# Side-chain changes in a minibinder against a Pseudomonas DUF7673 protein

The target is a DUF7673 domain-containing protein from Pseudomonas, possibly one domain of a longer chain.

Target sequence: MPQAQPAGEKNLFDALVQYQCAQTSKELLEAGPRALARLVPIALREAGESRVVGRFLLGLHDAQAHPFALTDLRSLDIGVFEDCLCVLYLAFLNERAVQNYLPRGRMIFNQLREYWA

The site is mostly helical and mixes nonpolar, polar and charged side chains. An 80-residue minibinder meets it with two helices.

Starting binder: NSLRQQLELLRRLAQLLRFKIILINNAIAILEQTGEEGAEERIAKLEARKRWVERQLEEVEEEVAELEVEVAEEEAAQGN

The predicted pose of the binder on its target:
């Protein structure tokens, strides 16, 4: 067991390894932008899952303006929920705004606000 | 989606939220160690973000506990 006081980098590495062992690590790093691209058309439909996905994406973009309870993801189809987790992982790891991973992301997020805000 | 699938998804979400808390704590520790200009404002923002993540984790863990009971009851009724 480690005896030294945790350095910030060591604890981060351990946490990353633990999370990646629960998920395929390389797929998570590459899957985020693809998952986001899959979620956008779902959120822009008027289907049953569209409200939850749309509000999830708005919450990632601006949590203060668009509070979203992450427990609401439990109602999604398993593949859609997995895509949300991939996007959440991407957002947690990077400081880059989520819309900047999309072509025309600003326009898309304006539409999401009109639909689901 | 079965109740078991929902439970697994919520457990994965809880793991991800715990990961984010560790990332935030490590970022704060680095800022405190380096003492770079503007660190106090950045630390305050990270602490606010951590509080939000901690509230989400608490809610997820409550749902996990409730769903664990439901899954156990469902599986007992099915002979699993």
């Amino acid at each position: 067991m480690p005896q030294a006081q945790p350095a910030g980098e060591k604890n981060l590495f351990d946490a990353l390894v633990q999370y990646q062992c629960a998920q395929t690590s390389k797929e998570l790093l590459e899957a985020g932008p693809r998952a986001l691209a899959r979620l956008v058309p779902i959120a822009l439909r008027e289907a049953g899952e569209s409200r939850v996905v749309g509000r999830f994406l708005l919450g990632l973009h601006d949590a203060q303006a668009h509070p979203f309870a992450l427990t609401d993801l439990r109602s999604l189809d398993i593949g859609v929920f997995e895509d949300c987790l991939c996007v959440l992982y991407l957002a947690f790891l990077n400081e880059r705004a989520v819309q900047n991973y999309l072509p025309r992301g600003r326009m898309i997020f304006n539409q999401l606000r009109e639909y689901w805000a | 989606n079965s109740l078991r699938q929902q439970l697994e998804l919520l457990r994965r979400l809880a793991q991800l939220l715990r990961f984010k808390i560790i990332l935030i704590n490590n970022a704060i520790a680095i800022l405190e160690q380096t003492g770079e200009e503007g660190a106090e404002e950045r630390i305050a923002k990270l602490e606010a973000r951590k509080r939000w993540v901690e509230r989400q984790l608490e809610e997820v863990e409550e749902e996990v506990a409730e769903l664990e009971v439901e899954v156990a009851e469902e599986e007992a009724a099915q002979g699993n």

The site includes target L70, R74, I78, F81, E82, L85, Y89, F92, L93 and E95. All structures and effects described here come from computation, so they are plausible but untested. Each mutant is made from and compared with the template, meaning the best design so far. Changes are always in the binder.

## L16R

Can arginine replace L16, which lies in helix 1 against target L88, Y89 and F92?

The mutant ranks far worse and is dropped. It cannot be placed reliably on the target, probably because burying a charge among these nonpolar side chains is costly.

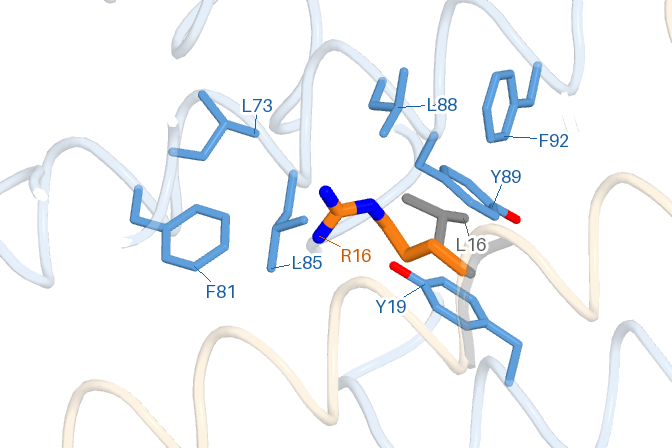
L16R laid onto the template's pose, with the old side chain gray, the new one orange and target residues, including L88, Y89 and F92, blue. These views use one predicted model apiece and draw its polar contacts as dashes; some don't hold up in repeat predictions, and the text doesn't count them.

## L9E

Binder L9, in helix 1, rests on target I78 and F81. What does glutamate do here?

It is predicted to be strongly deleterious, so leucine stays. No dependable pose emerges. A carboxylate would likely lose its surrounding water and get little back from these hydrophobic partners.

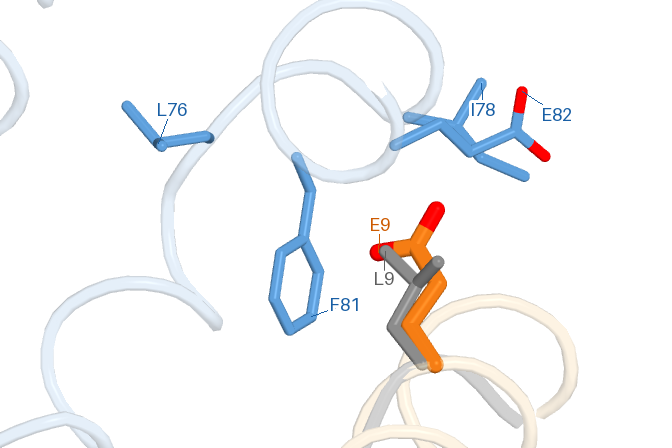
L9E laid onto the template's pose, near target I78, F81 and E82.

## L13F

Does phenylalanine suit the place of L13, which reaches from helix 1 to target L70 and L85?

This mutant ranks far below the template, which is retained. Its placement is uncertain, but since both residues are hydrophobic, the ring's size or shape is the likely problem.

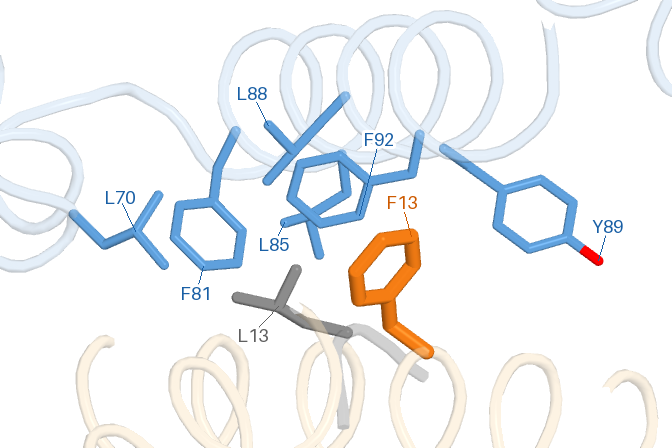
L13F with target L70, F81, L85 and L88.

## N1L

Binder N1, in the terminal loop, touches target D77 and hydrogen-bonds to the backbone of target L76 and I78. What if it becomes leucine?

The change is predicted to be neutral and is not kept. Leucine trades those interactions for packing against target I78, which may roughly compensate.

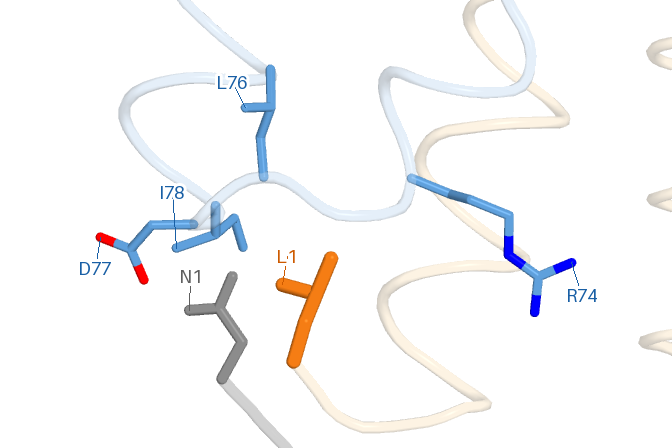
N1L with target L76, D77 and I78.

## L13Y

How does tyrosine fare in place of binder L13, against target L70 and L85?

It ranks far worse, and the template keeps leucine. Again the pose is unreliable. The two aromatic results together suggest limited room at this position.

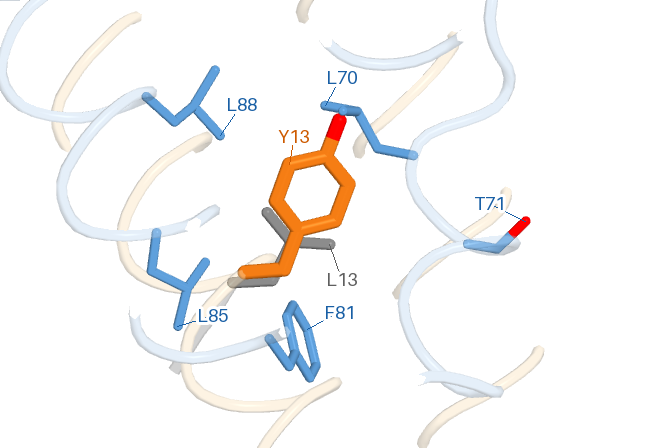
L13Y laid onto the template's pose, near target L70, F81 and L85.

## Q56S

In helix 2, Q56 lies against target L70 and hydrogen-bonds to its backbone. What follows from shortening it to serine?

The ranking hardly moves, and the template stands. Serine only grazes target L70, while binder L17 gains contact with that residue, perhaps offsetting the loss.

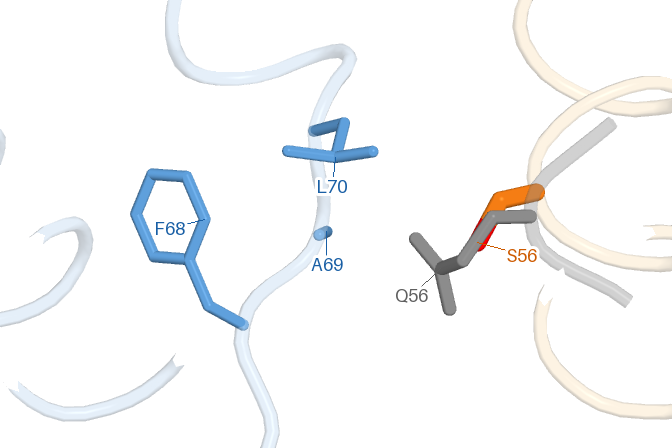
Q56S with target F68, A69 and L70.

## L9M

What happens when methionine replaces binder L9 against target I78 and F81?

The mutant ranks better and becomes the template. Methionine keeps both partners and also reaches target R74, possibly thanks to its longer, flexible chain.

The pose shifts as well, so the benefit may not be purely local. Binder N1 gains a hydrogen bond to the target R74 backbone, and binder L10 meets target T71. Binder Q5 leaves target I78, binder L13 leaves target L85, and binder Q56 loses its hydrogen bond.

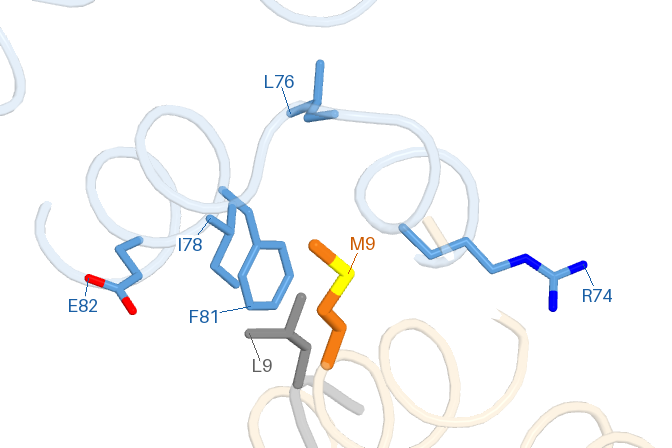
L9M with target R74, I78 and F81.

## L16F

Can phenylalanine take over from binder L16 among target L88, Y89 and F92?

The change is predicted to be deleterious and is set aside. The ring contacts target L85 instead, and binder F19 loses target L93. Hydrophobicity alone appears insufficient here, with leucine's shape probably fitting better.

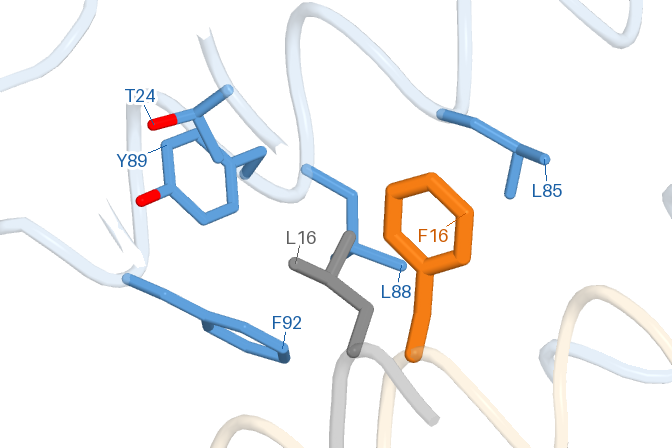
L16F with target L85, L88, Y89 and F92.

## A27K

Binder A27, in helix 1, has no consistent contact with the target. Does lysine make a difference?

It ranks about level with the template, so alanine stays. Lysine forms a salt bridge with target E95, but the cost of restraining and partly dehydrating the side chain may cancel the gain.

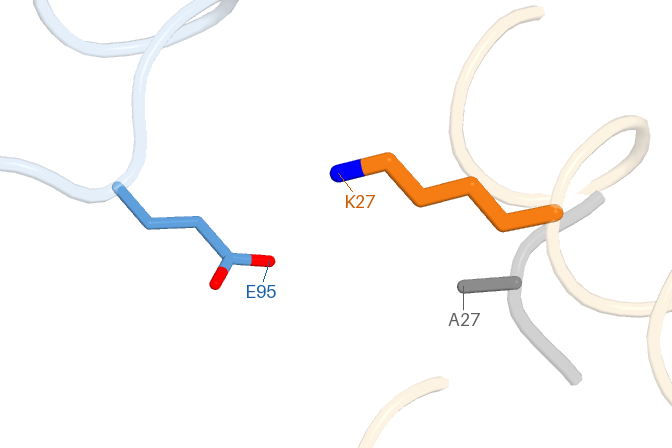
A27K with target E95.

## M9Y

Binder M9 touches target R74, I78 and F81. How does tyrosine compare?

The prediction is neutral, and methionine remains. Tyrosine keeps those partners and hydrogen-bonds to the backbone of target L76 and I78, while binder R12 gains target F81. There seems to be room for a ring, although the added contacts bring no clear advantage.

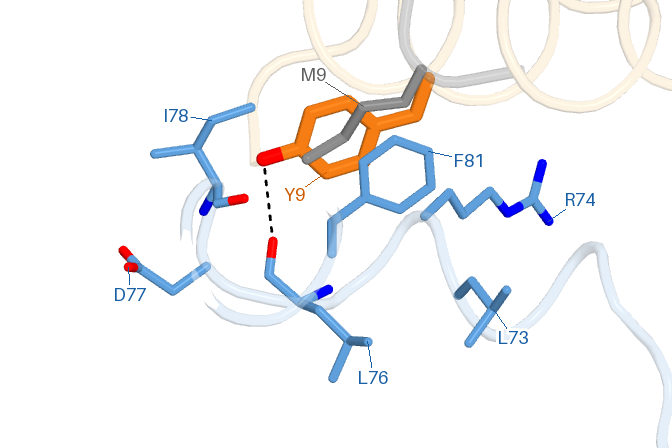
M9Y with target R74, L76, I78 and F81.

## L23A

In helix 1, L23 only brushes target F92 and L93. What comes of trimming it to alanine?

The change is predicted to be beneficial and is carried forward. Alanine settles against target L93 as the pose shifts. Binder R12, L13 and F19 gain packing with target E82, L85 and C21, respectively. Binder L16 and L17 lose target F92, and binder F19 loses target Y89. A small, helix-favoring residue may let helix 1 seat more comfortably.

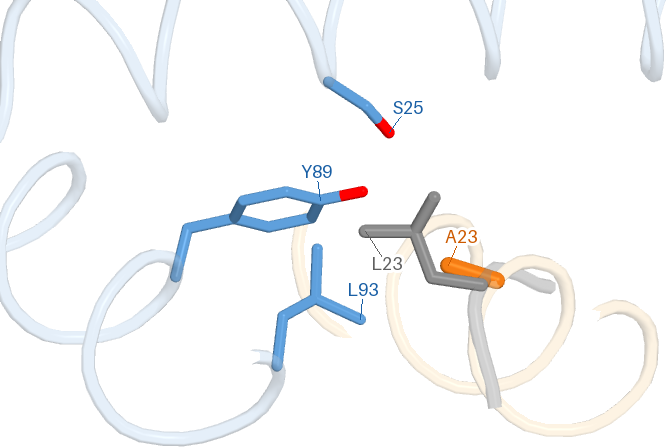
L23A with the old binder laid onto the new pose, near target S25, Y89 and L93.

## M9L on the L23A template

With A23 in place, what if binder M9, against target R74, I78 and F81, returns to leucine?

The mutant ranks far worse, so methionine is retained. Leucine touches the same residues, which leaves the drop unexplained locally. Binder Q6 gains a hydrogen bond to target R74, but binder K20 and N26 lose theirs to the target Y89 backbone and target Q18, respectively. The effect may therefore travel along the helix.

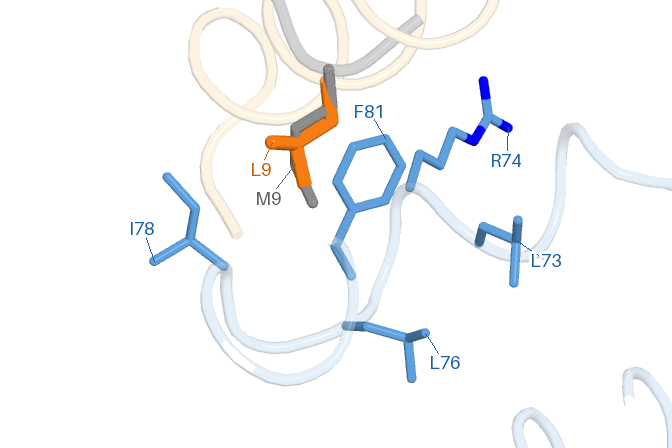
M9L with target R74, I78 and F81.

## K20L

Binder K20, in helix 1, lies against target Y89 and F92 and hydrogen-bonds to the backbone of the former. Can leucine serve here?

It ranks better, giving a new template. The hydrogen bond goes, but leucine keeps both aromatic partners and adds target L93. This largely nonpolar patch probably suits a hydrocarbon side chain better than one ending in a charge.

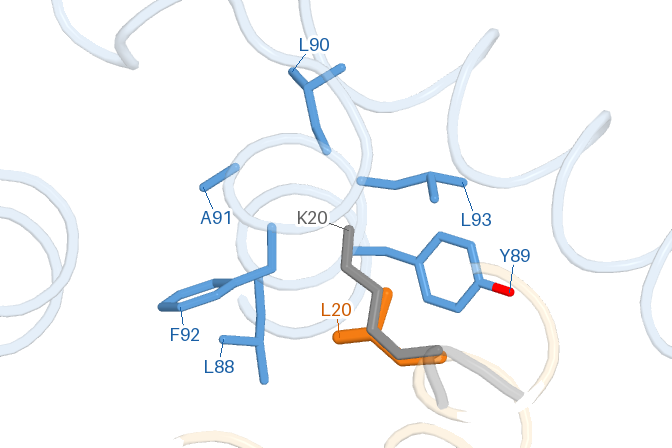
K20L with target Y89, F92 and L93.

## M9L on the K20L template

Binder M9 still touches target R74, I78 and F81. How does leucine fare now that the binder carries L20?

This time the change is predicted to be neutral, and the template keeps methionine. The partners are again unchanged, so contacts do not explain the difference. Methionine's advantage apparently depends on the rest of the interface.

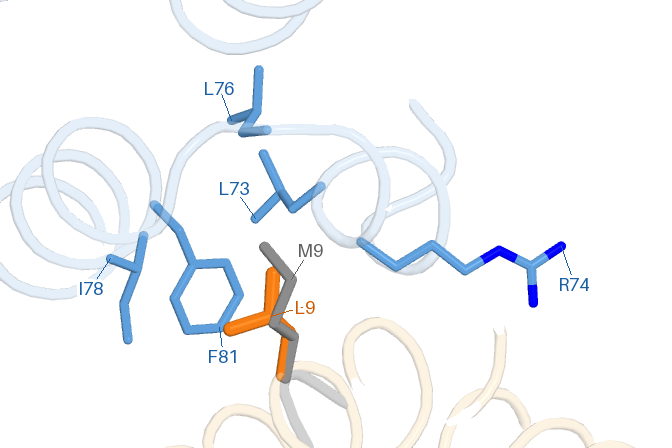
M9L with target L73, R74, L76, I78 and F81.

## R12Y

In helix 1, R12 leans on target F81 and forms a salt bridge with target E82. What does tyrosine do in its place?

The mutant ranks about the same and is not adopted. Tyrosine moves to target L85. Binder L16 trades packing with target L88 and Y89 for target L28, and the backbones of binder L16 and L20 hydrogen-bond to target Y89. These gains may balance the lost salt bridge.

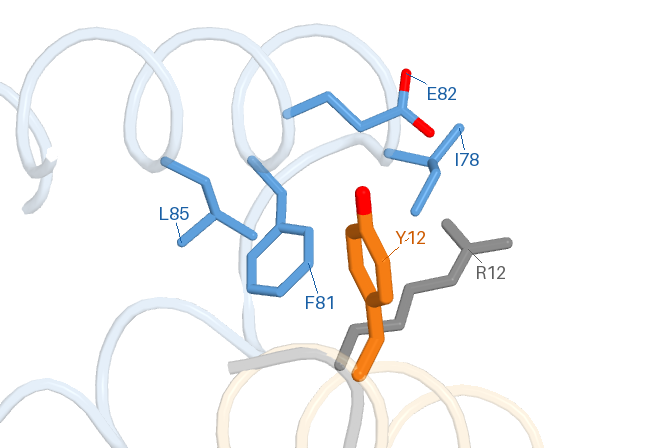
R12Y with target F81, E82 and L85.

## R42N

Binder R42, in helix 2, lies along target E95 and forms a salt bridge with it. Can asparagine substitute?

It ranks worse, so arginine stays. The shorter, uncharged side chain scarcely reaches target E95. Binder I22 also loses target C21, and binder N26 loses its hydrogen bond to target Q18, suggesting that the charge pair steadies this end of the interface.

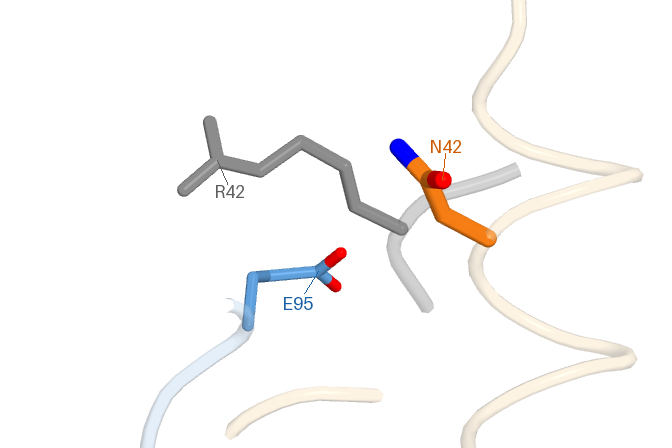
R42N with target E95.

## W52N

What is the effect of asparagine in place of W52, which extends from helix 2 to target F92?

The predicted effect is neutral, leaving the template as it is. Asparagine still touches target F92, binder Q56 gains hydrogen bonds to the backbone of target F68 and L70, and binder L16 reaches target L28. The large ring thus seems dispensable.

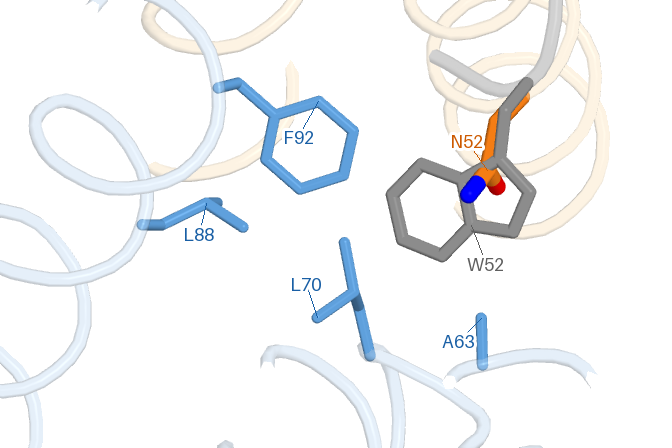
W52N with target L70, L88 and F92.

## E63R

In helix 2, E63 touches target T71 and R74, forming a salt bridge with the latter. What happens when arginine reverses its charge?

The ranking is essentially unchanged, and glutamate is retained. Arginine touches both residues despite bringing like charges together, and binder L16 gains target L28. Water may screen the charges enough that their sign matters little.

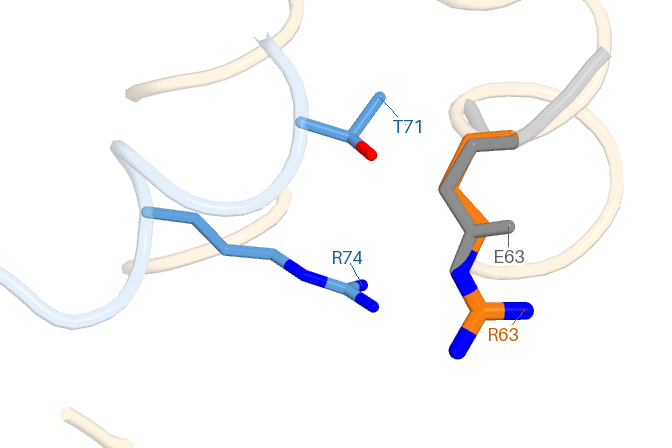
E63R with target T71 and R74.

## Q6S

Binder Q6, early in helix 1, rests against target R74. Does swapping it for serine matter?

The swap is predicted to be neutral and is not carried forward. Serine still touches target R74, although binder E63 no longer packs against it. Glutamine's extra length appears unnecessary.

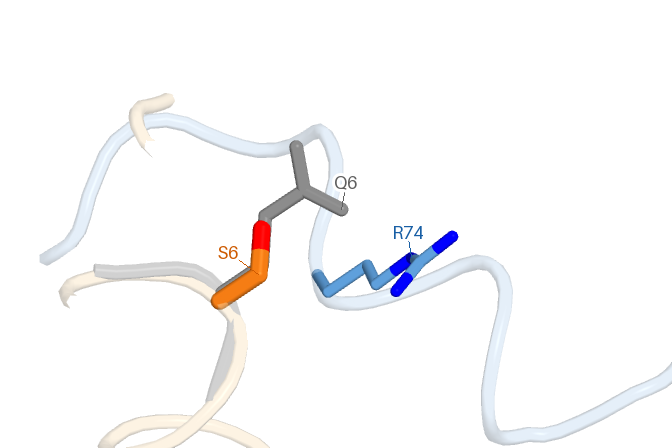
Q6S with target R74.

## L9M+K20L+L23A

The best design carries L9M+K20L+L23A. It ranks far better than the starting binder, and its interface is predicted with confidence.

Final binder: NSLRQQLEMLRRLAQLLRFLIIAINNAIAILEQTGEEGAEERIAKLEARKRWVERQLEEVEEEVAELEVEVAEEEAAQGN

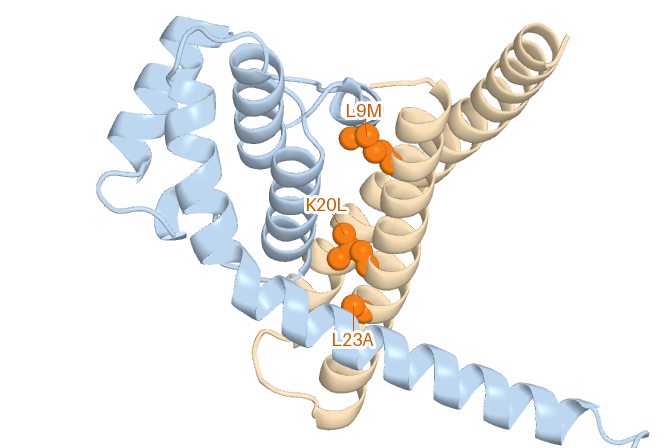
The final complex, with the target pale blue, the binder pale orange and the side chains of L9M+K20L+L23A as orange spheres.

The predictions favor a hydrophobic face on helix 1, with side chains sized to each position. Binder position 9 suits methionine against target R74, I78 and F81. Tyrosine matches it in the one setting tried, whereas leucine ranges from equal to far worse depending on the template. Leucine is favored at binder positions 13 and 16, facing target L70, L85, L88 and Y89. Near target F92 and L93, the preference is for leucine over lysine at binder position 20 and alanine over leucine at 23.

Among polar contacts, the predictions most clearly support keeping binder R42 opposite target E95. Binder positions 1, 6, 12, 27, 52, 56 and 63 each tolerate the one change tried, so an extra salt bridge or a lost hydrogen bond need not alter the ranking. The changes they disfavor most consistently put a charge into the hydrophobic face, as in L9E and L16R, or an aromatic ring at binder position 13 or 16.